Side chain swaps in a minibinder for an algal Fe-S metabolism protein

The target is an Fe-S metabolism associated domain-containing protein from Chlorophyta.

Target sequence: MARYKQLLFYAAKLPAMPAEQHQAENKVEGCVSQVWVVPELRDDGKIYWTADSDSQLTKGLAALLVLGLSGCSPAEILSLQPGFIEMLGLKQSLTPSRNNGFLNMFLKMQKLTLGLASSASGSN

Starting binder: MSDKEKAMINYLKIKEKFEAILYGKPFPEEHWKGFPVISKERREELKKLFGAEETEKFYEEYILKNQ

This is the structural model for those sequences.
Amino acid sequence: MARYKQLLFYAAKLPAMPAEQHQAENKVEGCVSQVWVVPELRDDGKIYWTADSDSQLTKGLAALLVLGLSGCSPAEILSLQPGFIEMLGLKQSLTPSRNNGFLNMFLKMQKLTLGLASSASGSN
Amino acid sequence: MSDKEKAMINYLKIKEKFEAILYGKPFPEEHWKGFPVISKERREELKKLFGAEETEKFYEEYILKNQ
Repeated sequence: MARYKQLLFYAAKLPAMPAEQHQAENKVEGCVSQVWVVPELRDDGKIYWTADSDSQLTKGLAALLVLGLSGCSPAEILSLQPGFIEMLGLKQSLTPSRNNGFLNMFLKMQKLTLGLASSASGSN
Repeated sequence: MSDKEKAMINYLKIKEKFEAILYGKPFPEEHWKGFPVISKERREELKKLFGAEETEKFYEEYILKNQ
């Protein structure tokens, strides 16, 4: 099966995350591995993500979300329905704990996106 | 365009990016333009996410706008 190899390949391509970015506000809860996701809202109005994890498979799942969601606007990310993760078709390929962690990464990214969008519009 | 129509278009666009990543398809780098063929699989996914009635309204409206 090439899917695990592909995920590990993308995990290896994530840039090293500086230790100062391993902050509690960026840590995904509900994962058996440690995982952090960090957003950057750029001047083009789009969010660019990076991620880190102490597990290579979890890092690969995070890298998938980084690649798929980077370059999306806050509105686009927030418009994704709760069932979006299941539509990716990974459920059969992962253990239940890995599936829950993957969903929690996505939900954390939406939460952080909401925070960025609220700060930008709330500067009144 | 309604908020639900925008959400369905966003789903289709973002899902295409993830399909490129997961299945080795060409990465969609340009703005999605015109009317892409919405596969039976994508139509069923939209029905699960947004409901059958809303999906069929979107499909009919989207097709008419791009004919």

Every structure and effect described here comes from computer prediction, not from measurement.

In which direction does swapping L to I at binder position 49 push binding? Prediction: downward, compared with the reference, the best design so far and for now the starting binder. The leucine, on the binder's second helix, rests against target Q81, G83 and M87. Isoleucine branches closer to the backbone and may fit less comfortably, but this candidate cannot be placed reliably on the target.

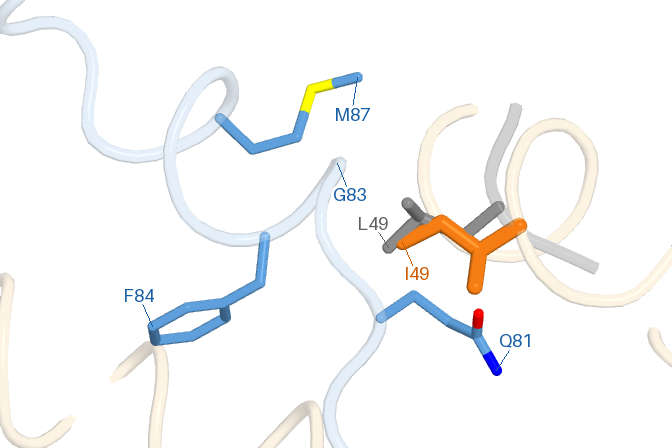
L to I at position 49, with the old side chain gray, the new one orange, and target Q81, G83, F84 and M87 blue. Each close-up shows one of several predicted models, with close polar atoms joined by dashes; the description keeps to bonds found in a majority of the models.

Would a candidate with K to L at position 17 outcompete the reference? Prediction: no, plausibly it would lose by a wide margin. This first-helix lysine hydrogen bonds to the backbone of target G68 and S70. Leucine's side chain cannot make those bonds, a likely reason for the loss, though its own placement is uncertain.

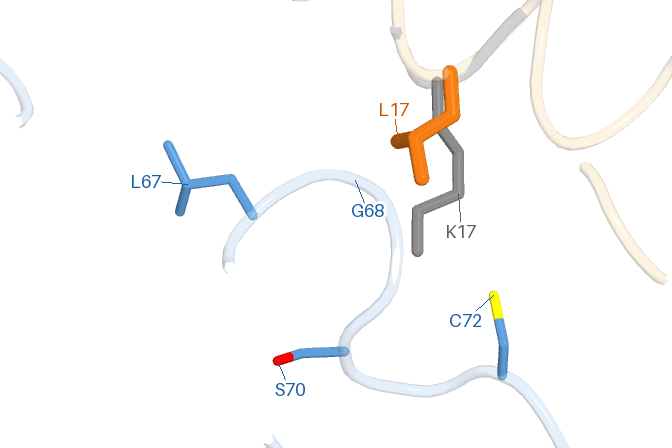
K to L at position 17, overlaid on the earlier pose, near target L67, G68, S70 and C72.

Is binding preserved with F to S at position 50? Prediction: no, it is greatly reduced. The second-helix phenylalanine touches only target Q81, and the serine candidate has no dependable pose. That contact hardly explains so large a drop, so the ring may also support the binder's fold.

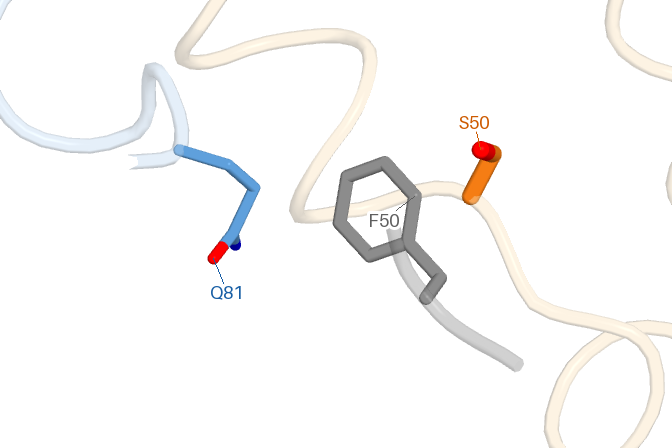
F to S at position 50, overlaid on the earlier pose, beside target Q81.

Does binding survive L to Q at position 22 intact? Prediction: yes, and it improves. The first-helix leucine lies against target L64 and L90. Glutamine keeps the L64 contact and hydrogen bonds to the backbone of target L88, while its own backbone bonds to target Q6. These gains seem to outweigh losses elsewhere, including the bond from binder K15 to target M87. This candidate becomes the reference.

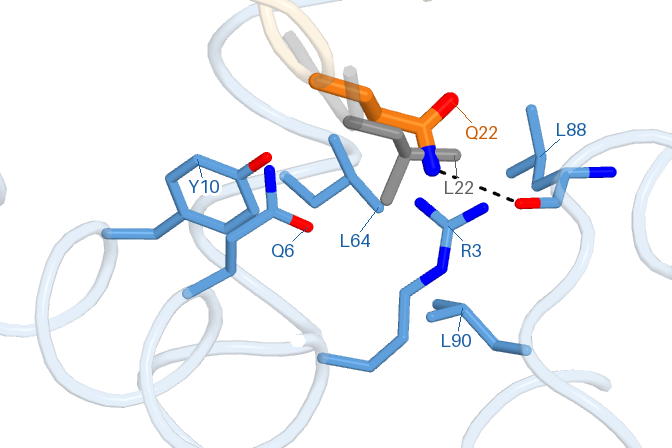
L to Q at position 22, among target Q6, L64, L88 and L90.

With Q22 in the binder, which way does L to I at position 49 push binding? Prediction: downward. Leucine touches target G83 and M87, whereas isoleucine meets Q81 instead, and binder Y11 also loses contact with M87. Two declines with the same swap suggest that shape matters here, beyond being hydrophobic.

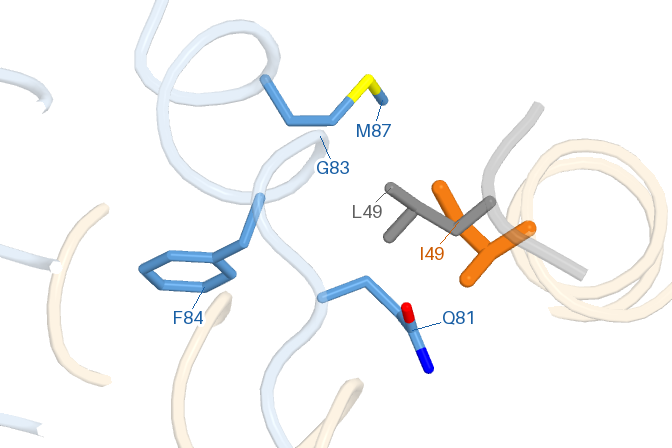
L to I at position 49, beside target Q81, G83, F84 and M87.

Would a candidate with Q to S at position 22 outcompete the reference? Prediction: no, plausibly it would lose. Serine only grazes target Q6 and Y10, giving up glutamine's hydrogen bonds and its contact with target L64. Taken with the leucine result, this suggests that the site rewards reach and polarity together.

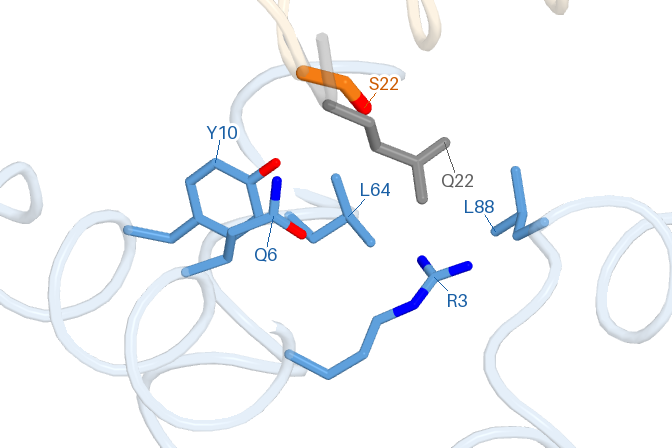
Q to S at position 22, near target Q6, Y10, L64 and L88.

Is binding preserved with W to F at position 32? Prediction: yes, essentially preserved. Neither aromatic ring makes lasting contact with the target from this binder loop. Binder K15 slips away from target L88 at little apparent cost, and the reference stays as it is.

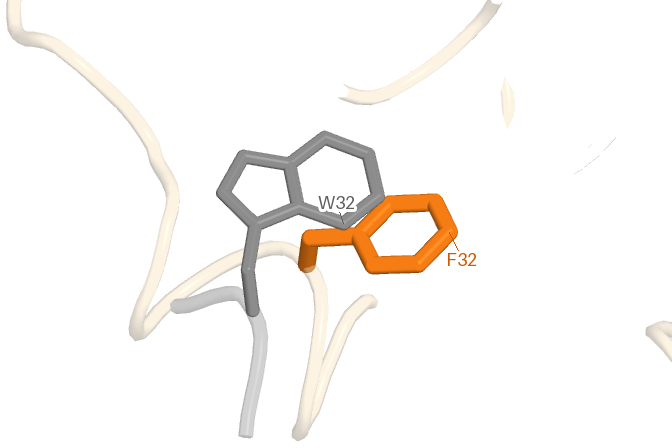
W to F at position 32, with no target residue close enough to show.

Does binding survive I to M at position 9 intact? Prediction: yes, and it improves greatly. Neither residue at this first-helix position touches the target steadily, so direct contacts do not explain the gain. The binder does shift its pose. Its Y11, K13 and K17 gain packing against target L80, E76 and G68, respectively, while its N10 loses a hydrogen bond to target S79 and its I14 leaves target F84. Flexible, unbranched methionine may let the helices settle differently. This candidate becomes the reference, carrying both M9 and Q22.

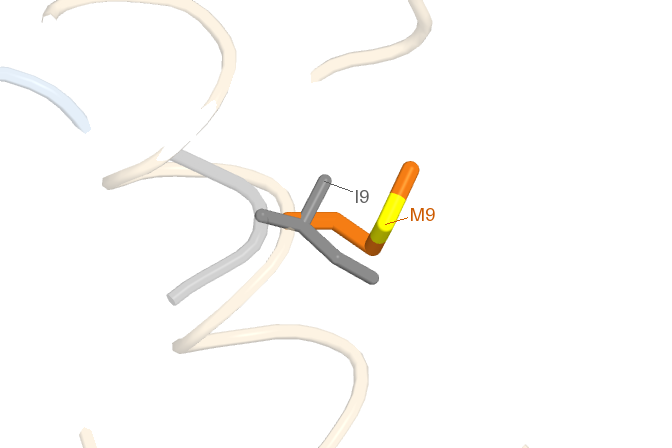
I to M at position 9, with no target residue near enough to draw.

In which direction does N to R at position 10 push binding? Prediction: sharply downward. Both residues lean on target E76 from the first helix, but arginine forms no salt bridge with it, and binder K13 loses the one it has. The longer side chain may disturb its neighbor's pairing.

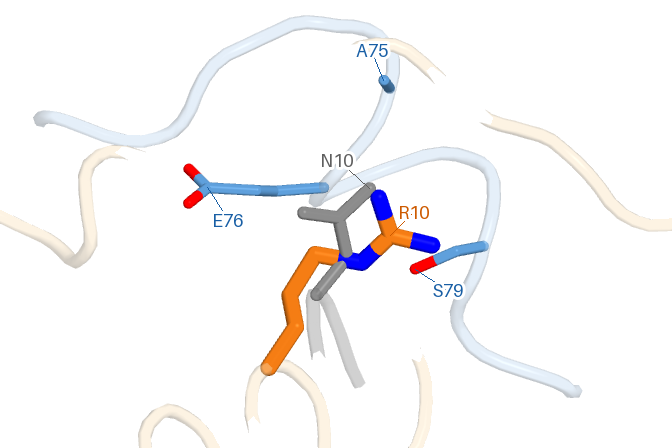
N to R at position 10, beside target A75, E76 and S79.

Would a candidate with L to M at position 46 outcompete the reference? Prediction: plausibly not; they look evenly matched. Both side chains reach from the second helix to target L78, and their similar size and hydrophobic character probably make them interchangeable. The reference keeps its leucine.

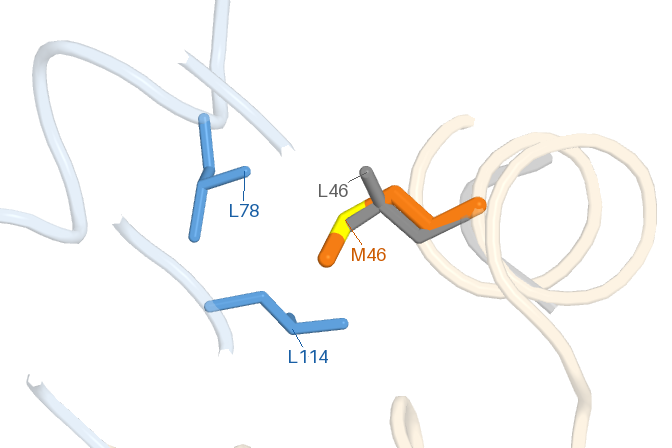
L to M at position 46, near target L78 and L114.

Is binding preserved with Y to I at position 62? Prediction: no, it is reduced. Tyrosine, on the third helix, spans target P74, A75 and A117, while isoleucine reaches only A117. Binder F58 picks up target P74, but this apparently cannot replace a broad ring lying across those small residues.

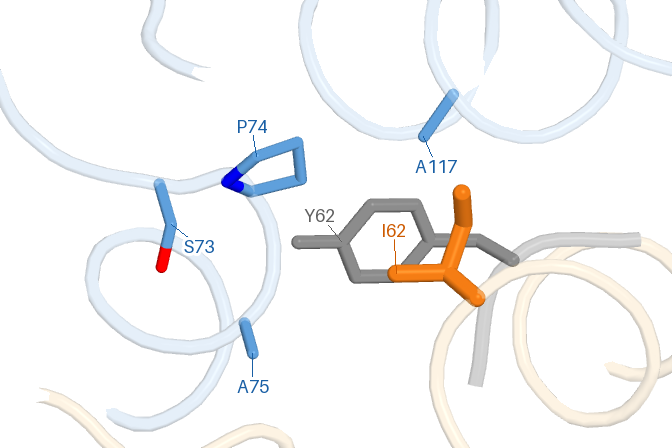
Y to I at position 62, near target P74, A75 and A117.

Does binding survive R to N at position 42 intact? Prediction: no, it weakens greatly. From the second helix, arginine hydrogen bonds to target Q110 and the backbone of target L78 and L80, and also touches S79. Asparagine holds no steady contact, and the pose shifts. Although polar, it is probably too short to bridge these sites.

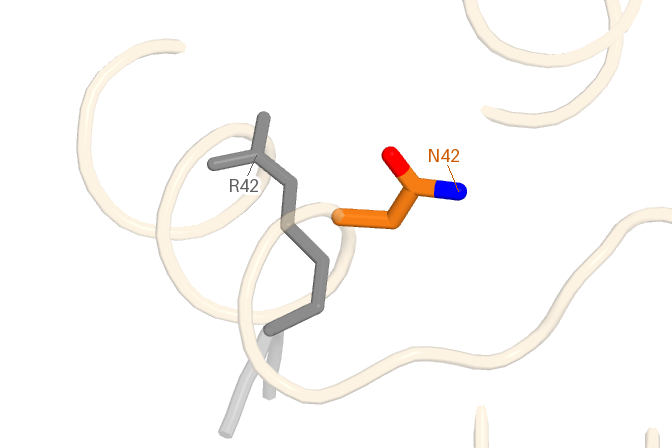
R to N at position 42, with the old binder overlaid on the new pose and no target residue close enough to show.

In which direction does K to E at position 57 push binding? Prediction: steeply downward. Both side chains touch target S118 from the third helix, so the local contact offers no explanation. Elsewhere, the salt bridge between binder E29 and target K46 disappears, suggesting that the charge reversal may act indirectly.

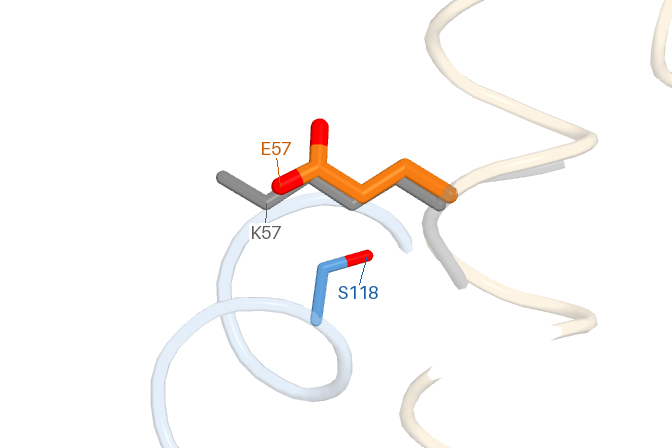
K to E at position 57, beside target S118.

Would a candidate with F to I at position 18 outcompete the reference? Prediction: no, plausibly it would lose. The first-helix phenylalanine nestles among target L64, L65, G68, L69, F84 and L88. Isoleucine no longer reaches L65 or L69, and probably leaves this hydrophobic pocket underfilled. Binder K17 also loses its bond to target G68.

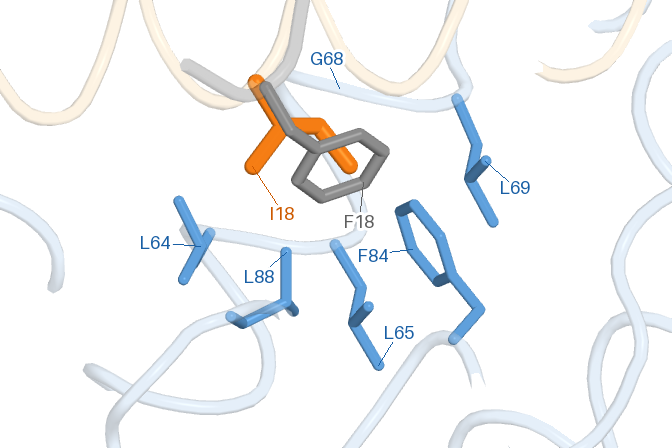
F to I at position 18, among target L64, L65, G68, L69, F84 and L88.

Is binding preserved with N to H at position 10? Prediction: no, it is greatly reduced. Histidine keeps asparagine's contact with target E76 and adds hydrogen bonds to that residue's backbone and to target S79. However, binder K13 loses its salt bridge and binder Y11 leaves target L80. The new bonds seem to cost more than they bring.

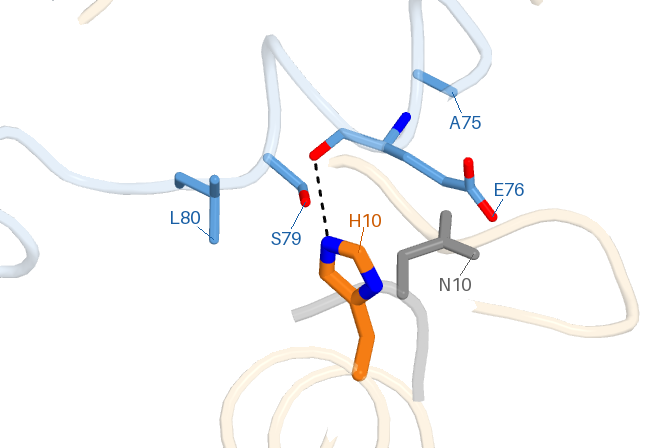
N to H at position 10, near target E76, S79 and L80.

Does binding survive N to K at position 10 intact? Prediction: no, it weakens sharply. Lysine still touches target E76, but binder Y11 parts from target L80, and the backbone of binder F58 loses its bond to target S118. Arginine, histidine and lysine are all larger than asparagine, so limited room is a plausible shared cause.

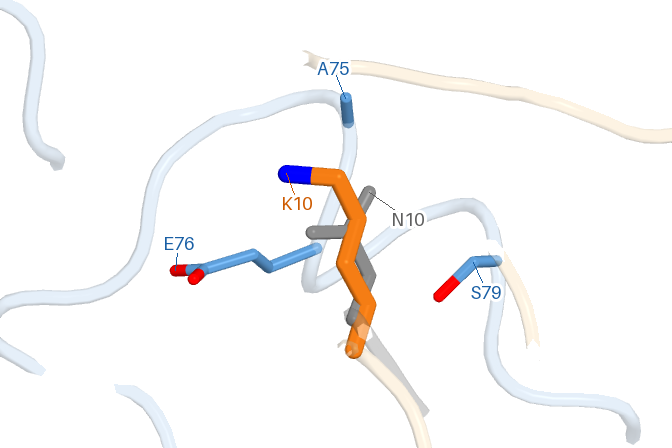
N to K at position 10, beside target A75, E76 and S79.

The best design overall combines L to Q at position 22 with I to M at position 9. It is predicted to bind far better than the starting binder, with a confidently modelled interface.

Final binder: MSDKEKAMMNYLKIKEKFEAIQYGKPFPEEHWKGFPVISKERREELKKLFGAEETEKFYEEYILKNQ

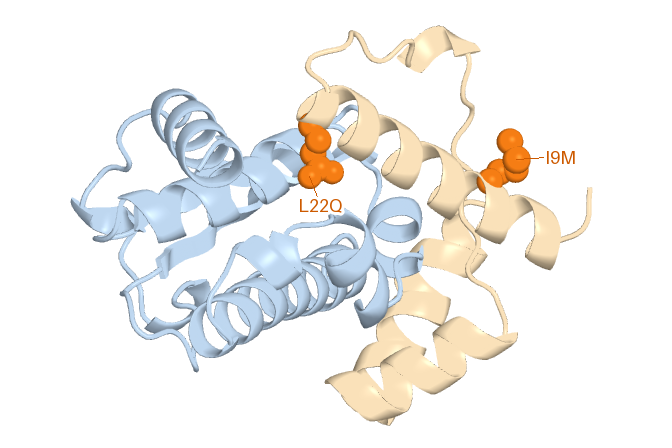
The final complex, with the target pale blue, the binder pale orange, and the changed side chains M9 and Q22 as orange spheres.

Against this target, the predictions favor hydrophobic packing bordered by long polar side chains that reach the target's backbone. On the binder's first helix, aromatic F18 fills the leucine-rich pocket, with Y11, I14 and I21 packing alongside. Binder K17 and Q22 bond to the target's backbone, and binder K13 pairs with target E76. Methionine is favored at position 9, apparently for indirect reasons.

On the other helices, the predictions favor arginine's reach at position 42, leucine or methionine at 46, and tyrosine's broad ring at 62. In the final pose, binder F50 lies against target L107, Q110, K111 and L114, and binder F58 against target L78, L114 and A117. The predictions argue against enlarging binder N10, shortening Q22 or R42, making K17 hydrophobic, reversing the charge of K57, or removing the rings at 18 and 62. Isoleucine at 49 and serine at 50 are also disfavored, though both are tested only before methionine arrives at position 9.